# Nanobody variants against HypD

The target is hydrogenase maturation factor HypD from Rhodobacter capsulatus: MKFASEFRDPALAKGLLAEIARLADQIGATAEKPVHIMEICGGHTHSIFRYGLDKLIHPGIEFIHGPGCPVCVLPRARVDECIEIAGRPEVIFCTFGDAMRVPGSKLSLMQAKAAGADIRMVYSPLDALELARRNPGREVVFFGLGFETTTPSTALAIQQAAREGLANFSVFCNHITVPEPIRALLDDPYMRLDGFIGPGHVSMVIGIHPYDFIAEDYGKPLVVAGFEPTDLLQSVLMVLRQISQGRAAIENQYARVVPEHGNRVSLAAIADVYERRPSFEWRGLGEIDASGLRIRAAYRAHDAEEKFGVGYAGQRAAVEEAEGCACGAVMTGRMKPVACAQFGKGCTPEMPLGALMVSSEGACAAYWQYGGARAAE

The starting nanobody, numbered sequentially along its chain, is: EVQLVESGGRLVRTGGSLRLSCAASGFKFSQYGMGWFRQAPGKEREVVASINYRGKKTYHADFVKGRFTISRDNAKNTVYLQMNSLKPEDTAVYYCAKDFFSNWENPFDNWGQGTQVTVSS

Predicted complex (target, then binder):
């Protein structure tokens, strides 16, 4: 096995692969009728492809790449709203770099920057907060993009701006949650999922219990996993053991890092600053109930949607996905990236048609980099 | 809009029993954990009991164990607190709350107006 020698503990990895194969055979999993395991987090997607775990593992096990990449699910309409805000001459618009290339209806943020908008790449909401302190004559807007891993730091920045009376700092909030899209996927009558590899970093914040409904209501096992190859293999083995035993539970393979009940300080900050939106649009998945966060009225001075009258505080136009983009089918496990007609032709990392090609954690980008289908016909 | 409406608080003698109810609306009640809290005059709000979304897992504070029982009826969007063997120390405003993360322990983000329980000697 070529890739097994790159593992930190090759003997452990070989033992895990052997036990996975035994359980897969016991379950009756085959390449023609596989066990479908969704990894939710883009970090897991990256690790699976980097170490070739999808090729090393028994052919009856199929990985499905989930919606756990915030760039991958960023709607075109939200990109357009960012550009509307950033186009204002008083605004300094701060964003993480990955979001800059996501296609809007006409432009990306990177194209808007090239056309003269003051758009700055930052590495944290604290960078944007510091810009607001140094530029009292400008409106500094931070693009709040991410799952529960990133929402606490944005909440802390909002709390700090409020304590300081820093009137020129606001957030365009696009923070989203992990459990709600999983419920939406499980409610899909065409769902083809047998088990889950739960996110490691999100679960450090929210713990494991927000996933309980997956096992209790849908009968599907979920294992919260670390990012080392042996963490992933052990987590697959734990999923298969549950399937073979006819049980479904939430298990924590990453207990050395993930506390059962999450990070109480982070959770308190989130609950203080945000409330759940009734519904929220996800690129490729549609509207998902209670899946997005908005800034509470107590912090409205720091809510860019309210301040500029855009997004859910303004008049939203429906924006359809680019013709021929199959991102929704890929995220729901109905299609592999290489089966998309645009893959390697109209959609490349240099010229992405859909959001899954933008981030290195996106399924299409991962297939492009590691799958050997680069520029395929 | 999330709304939580507590009821059933009244004056009760020591050793008596009381059942509090909380009617919930404006969210998918069966997807969220719920809790009961109380606040006596001049004291901080404290957790009394909590219950997960299905009603199968509960927590009760040590000062109410064996005396109070939290329960829920998902068909009626209602959470209950059965209070037995009441003591004067149980006198407080009792609040119902919704679990923000569907993590049956905390934090709770939406609160009712409260219902007064008074236990006389």
């Amino acid at each position: 096995m070529k890739f097994a020698s790159e593992f930190r503990d090759p003997a452990l990895a070989k033992g895990l692969l052997a036990e996975i194969a035994r359980l897969a055979d016991q379950i009756g999993a085959t390449a023609e009728k596989p066990v479908h395991i969704m990894e939710i987090c883009g970090g897991h997607t990256h690790s699976i492809f980097r170490y070739g775990l999808d090729k090393l593992i028994h052919p009856g096990i199929e990985f499905i790449h989930g919606p756990g990449c915030p760039v991958c699910v960023l709607p075109r309409a939200r990109v357009d709203e960012c550009i509307e805000i950033a186009g204002r001459p008083e605004v300094i618009f701060c964003t993480f770099g990955d979001a800059m290339r996501v296609p809007g209806s006409k432009l990306s943020l990177m194209q808007a920057k090239a056309a003269g908008a003051d758009i700055r790449m930052v590495y944290s909401p604290l960078d944007a907060l510091e810009l607001a302190r140094r530029n009292p004559g400008r409106e500094v807007v931070f693009f709040g993009l991410g799952f529960e891993t990133t929402t606490p730091s944005t909440a802390l920045a909002i709390q700090q701006a409020a304590r300081e009376g820093l009137a020129n700092f606001s957030v365009f909030c696009n923070h989203i949650t992990v459990p709600e899209p999983i419920r939406a996927l499980l409610d899909d009558p065409y769902m083809r999922l047998d088990g889950f590899i739960g996110p490691g970093h999100v679960s450090m914040v929210i713990g494991i219990h927000p996933y309980d409904f997956i096992a209790e209501d849908y009968g599907k096992p979920l294992v919260v996993a670390g990012f080392e190859p042996t963490d992933l293999l052990q987590s697959v083995l734990m999923v298969l053991r549950q399937i073979s035993q006819g049980r479904a539970a939430i298990e924590n393979q990453y207990a050395r890092v993930v506390p059962e009940h999450g990070n109480r300080v982070s959770l308190a900050a989130i609950a203080d600053v945000y409330e759940r939106r009734p519904s929220f649009e996800w690129r490729g998945l549609g509207e998902i109930d209670a899946s997005g966060l908005r800034i509470r009225a107590a912090y409205r001075a720091h809510d860019a949607e309210e301040k500029f009258g855009v997004g859910y505080a303004g008049q939203r136009a429906a924006v359809e996905e680019a013709e021929g983009c199959a991102c929704g089918a890929v995220m729901t496990g109905r299609m592999k990236p290489v089966a998309c007609a645009q893959f390697g032709k109209g959609c490349t990392p240099e010229m992405p048609l859909g959001a899954l090609m933008v981030s290195s954690e996106g399924a299409c980008a991962a297939y492009w980099q590691y799958g050997g289908a680069r520029a395929a016909e | 809009e999330v709304q939580l409406v507590e009821s059933g608080g009244r004056l009760v003698r020591t050793g008596g029993s009381l059942r509090l109810s909380c009617a919930a609306s404006g969210f998918k009640f069966s997807q969220y954990g719920m809790g009961w809290f109380r606040q006596a005059p001049g004291k901080e709000r404290e957790v009394v009991a909590s219950i997960n979304y299905r009603g199968k897992k509960t927590y009760h504070a040590d000062f109410v164990k064996g005396r109070f029982t939290i329960s829920r009826d998902n068909a009626k969007n209602t959470v209950y607190l059965q209070m037995n063997s009441l003591k004067p120390e149980d006198t407080a405003v009792y609040y119902c709350a919704k679990d923000f993360f569907s993590n049956w322990e905390n934090p709770f983000d939406n609160w009712g107006q409260g219902t007064q329980v008074t236990v006389s000697s």

All structures and binding outcomes here are computed predictions, not measurements.

## The central stretch of CDR3

Does F101V damage the interface? Yes, predicted binding suffers greatly. Binder Phe101 rests against target Ile206, Leu267 and Ile270, a hydrophobic patch of helical residues. Valine is probably too short to cover it, and the variant cannot be placed reliably on HypD. The starting design remains the incumbent, the best so far.

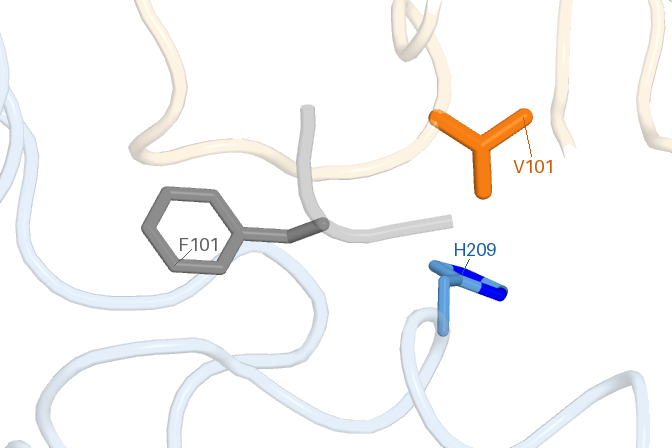
F101V near target His209, with the old binder laid onto the new pose (old side chain gray, new orange, target residues blue). Here and below, any dashes link polar atoms that lie close in one sampled model; the description keeps to bonds found in a majority of the models.

If we make F101Y, do we lose affinity? No, we gain slightly in predicted affinity. Tyrosine keeps the contacts with target Ile206 and Leu267, gives up Ile270, and adds Thr177 and a hydrogen bond to Glu148. A hydroxyl-bearing ring seems to suit a greasy patch bordered by an acid. This variant becomes the incumbent.

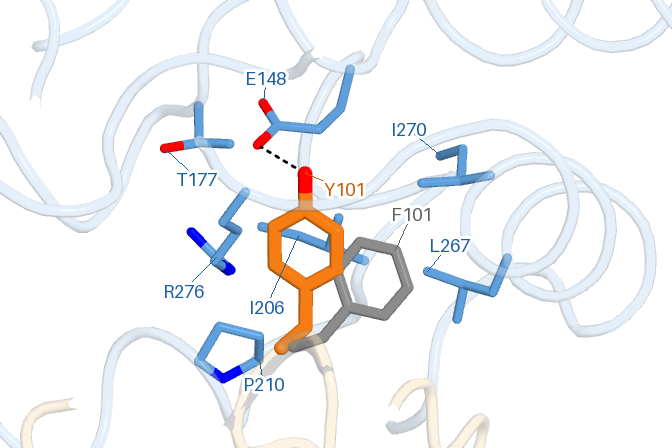
F101Y among target Glu148, Thr177, Ile206, Leu267 and Ile270.

Is N103V/E105V expected to increase affinity? No; a large decrease is expected. Binder Asn103 hydrogen-bonds to target His261 and the Ile206 backbone, while binder Glu105 forms a salt bridge with target Arg264. Valine side chains can do neither, and no dependable complex emerges. Either replacement could be responsible, and both are dropped.

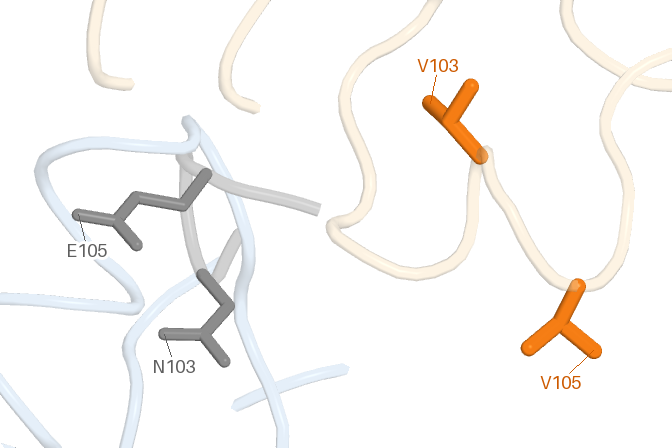
N103V/E105V, with the old binder overlaid on the new pose.

Is the Y101H/N106E variant worse at binding than the incumbent? Yes, it is predicted to be far worse. Histidine may fail to span target Ile206 and Glu148 as tyrosine does. Binder Asn106 only grazes target Arg264 and Leu267, and glutamate adds length and charge there. The variant's placement is uncertain and the two effects cannot be separated, so neither replacement is kept.

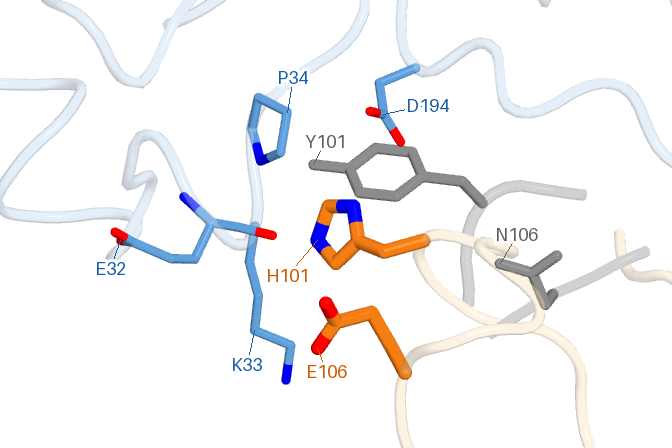
Y101H/N106E near target Glu32, Lys33, Pro34 and Asp194, with the old binder overlaid on the new pose.

How does F100S affect binding? Unfavourably: predicted binding falls sharply. Binder Phe100 lies against target Ile270, Ala271, Arg276 and Leu293, and its backbone hydrogen-bonds to Arg276. Small, polar serine presumably leaves this largely hydrophobic surface uncovered, and the model finds no convincing fit. Phenylalanine stays.

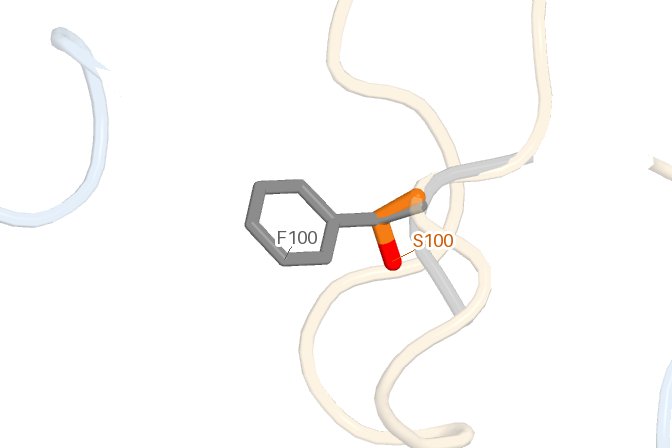
F100S, with the old binder superimposed on the new pose.

## Polar contacts of CDR2 and CDR3

Does R54D harm the interface? Yes, binding is expected to suffer badly. Binder Arg54 in CDR2 forms a salt bridge with target Asp217 and hydrogen-bonds to the Glu216 backbone. Aspartate would face two acids, so repulsion plausibly explains why no reliable complex is found. Arginine is retained.

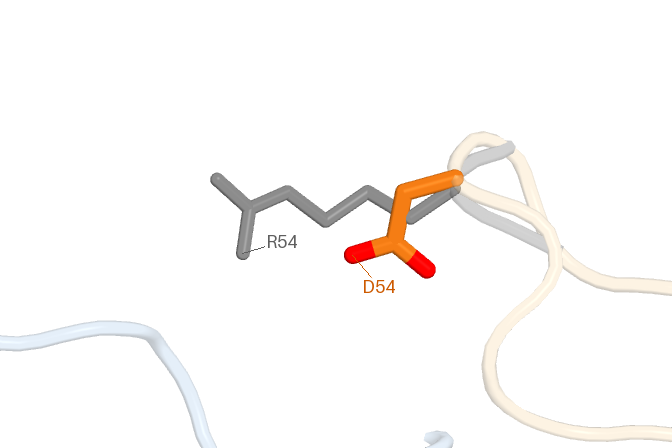
R54D, with the old binder laid onto the new pose.

If we make D109N, do we lose affinity? Yes, predicted affinity falls steeply. Binder Asp109 in CDR3 holds target Arg296 through a salt bridge and a backbone hydrogen bond. Asparagine is similar in size but neutral, and the variant has no well-defined placement, suggesting that the charge matters. The incumbent stands.

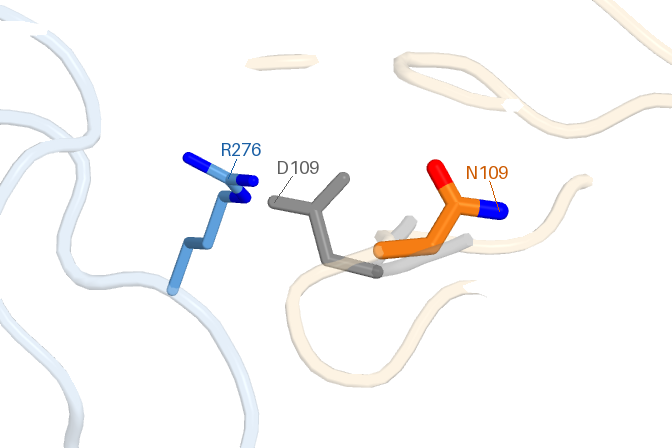
D109N near target Arg276, with the old binder overlaid on the new pose.

Is K56S/N103T expected to increase affinity? Yes, a large increase is expected. In CDR2, Lys56 has no lasting target contact, whereas serine brushes target Glu216. In CDR3, threonine gives up asparagine's hydrogen bonds to target Ile206 and His261, keeps the contact with Pro210 and adds His209.

Elsewhere, binder Arg54 gains a salt bridge with target Glu216 and binder Glu105 a hydrogen bond to target His261, while binder Phe100 and Tyr101 lose some packing. The loops may settle more favourably, but neither replacement can be credited alone. Both enter the incumbent.

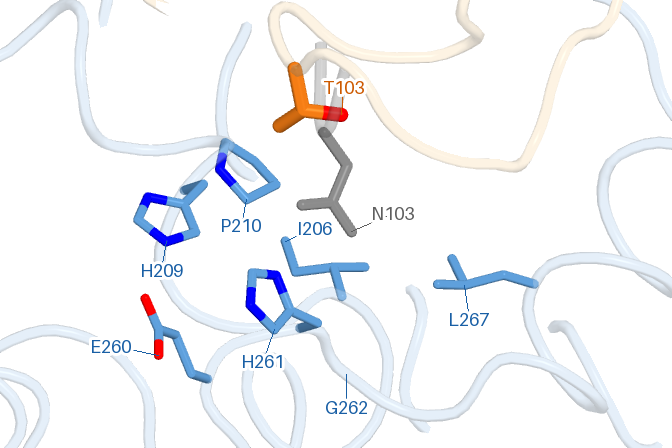
N103T among target Ile206, His209, Pro210 and His261.

Is D109N, made in this new background, worse at binding than the incumbent? Yes, it is again predicted to be far worse, with no trustworthy placement. Binder Asp109 now shows only a backbone hydrogen bond to target Arg296, which asparagine could also make, so the contacts do not explain the loss. Aspartate stays.

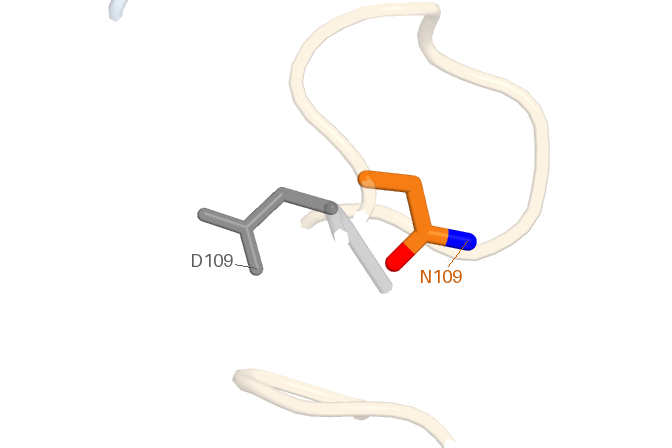
D109N, with the old binder superimposed on the new pose.

## The surface around target Arg276

What is the effect of Y32D on binding? It is strongly unfavourable in the prediction. Binder Tyr32 in CDR1 leans on target Arg276, which aspartate hardly reaches. Binder Lys28 and Tyr53 gain contacts, but Thr103 and Glu105 lose some. A broad ring apparently serves this arginine better than a short side chain of opposite charge, and tyrosine is kept.

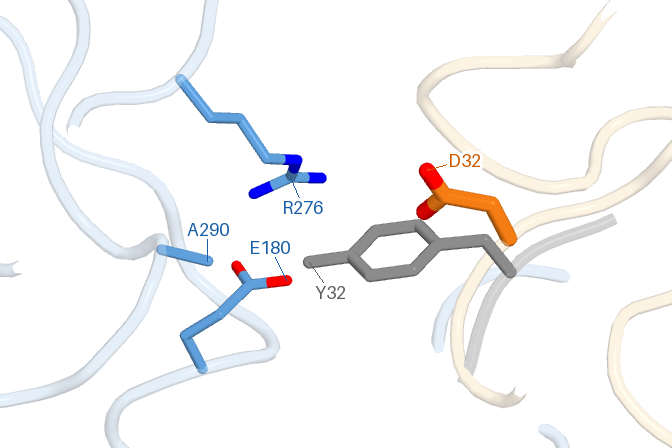
Y32D beside target Glu180, Arg276 and Ala290.

Does F100K damage the interface? Yes, modelled binding suffers severely, and the complex becomes uncertain. Lysine removes the ring that covers target Ile270 and Leu293 and would bring a positive charge beside Arg276. Together with the serine result, this suggests a need for hydrophobic bulk. The incumbent is unchanged.

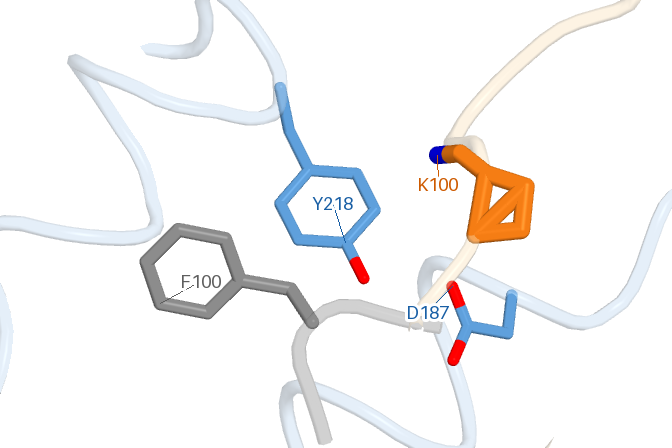
F100K near target Asp187 and Tyr218, with the old binder overlaid on the new pose.

## CDR3 beside target Arg264

If we make N106G, do we lose affinity? No, we are predicted to gain it. Asparagine only skims target Arg264 and Leu267, whereas glycine hydrogen-bonds to Arg264 through its backbone. Binder Glu105 also gains a backbone bond to that arginine and a contact with target His209. Glycine's flexibility probably lets the main chain turn toward the target. This variant becomes the incumbent.

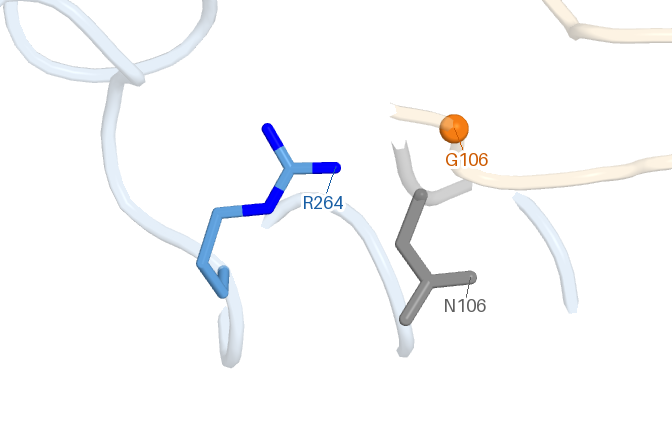
N106G beside target Arg264.

Is G106Y expected to increase affinity? No; a large decrease is expected. Tyrosine lies against target Arg264 and Leu267, but the backbone bonds from binder positions 105 and 106 to Arg264 disappear. Binder Tyr101 also loses target Pro179, and binder Trp104 loses target His209. The extra bulk seems to disturb the loop's fit, so glycine stays.

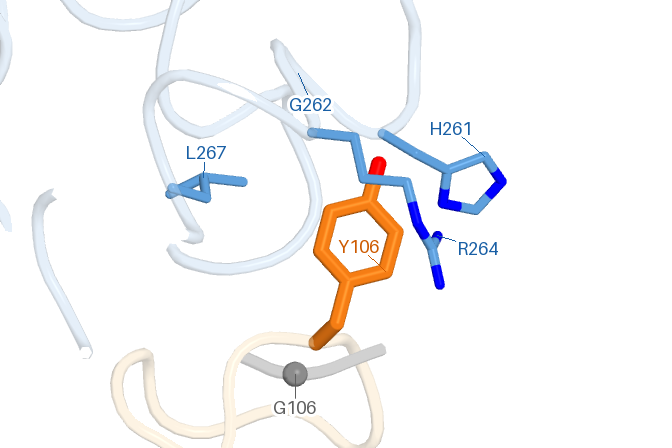
G106Y among target His261, Gly262, Arg264 and Leu267.

Is the E105A variant worse at binding than the incumbent? No, it is predicted to be about equivalent. Alanine still touches target His261 but loses the hydrogen bond to it and the contact with His209; both backbone bonds to Arg264 also go. In possible compensation, binder Lys57 forms a salt bridge with target Asp212 and binder Trp104 meets target His261. Those backbone bonds thus appear dispensable here. Without a clear gain, the replacement is not adopted.

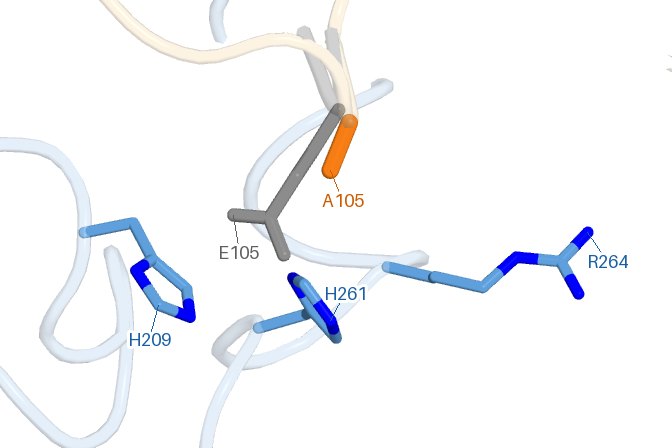
E105A beside target His209, His261 and Arg264.

## The whole interface

The best design carries K56S/F101Y/N103T/N106G and is predicted to bind far better than the start, with a confidently modelled interface: EVQLVESGGRLVRTGGSLRLSCAASGFKFSQYGMGWFRQAPGKEREVVASINYRGSKTYHADFVKGRFTISRDNAKNTVYLQMNSLKPEDTAVYYCAKDFYSTWEGPFDNWGQGTQVTVSS

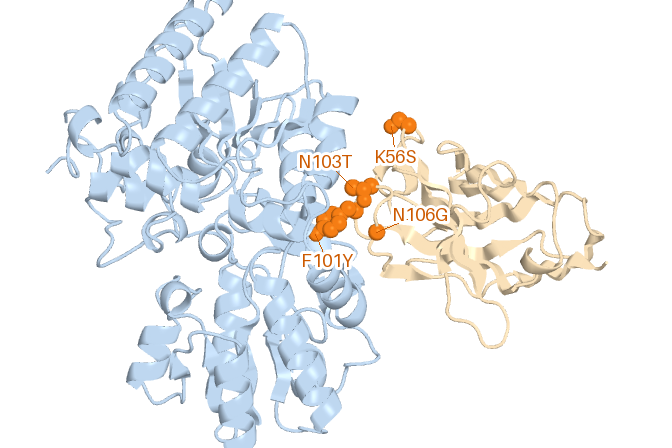
The final complex, with HypD pale blue, the binder pale orange and side chains that differ from the start as orange spheres.

The predictions favor three aromatic binder residues: Phe100 against target Ile270 and Leu293, Tyr101 between target Ile206 and Glu148, and Tyr32 on target Arg276. They also favor complementary charges, with binder Arg54 facing target Glu216 and Asp217, and binder Asp109 near target Arg296. Binder Lys28, Tyr53 and Pro107 make further contacts but are untested.

Small side chains do well elsewhere in the binder: glycine at 106, and Ser56 with Thr103 as a pair. Position 105 tolerates alanine. The predictions argue against trading the three rings for small or charged side chains, reversing the charge at 54, neutralising 109 or putting a bulky residue at 106.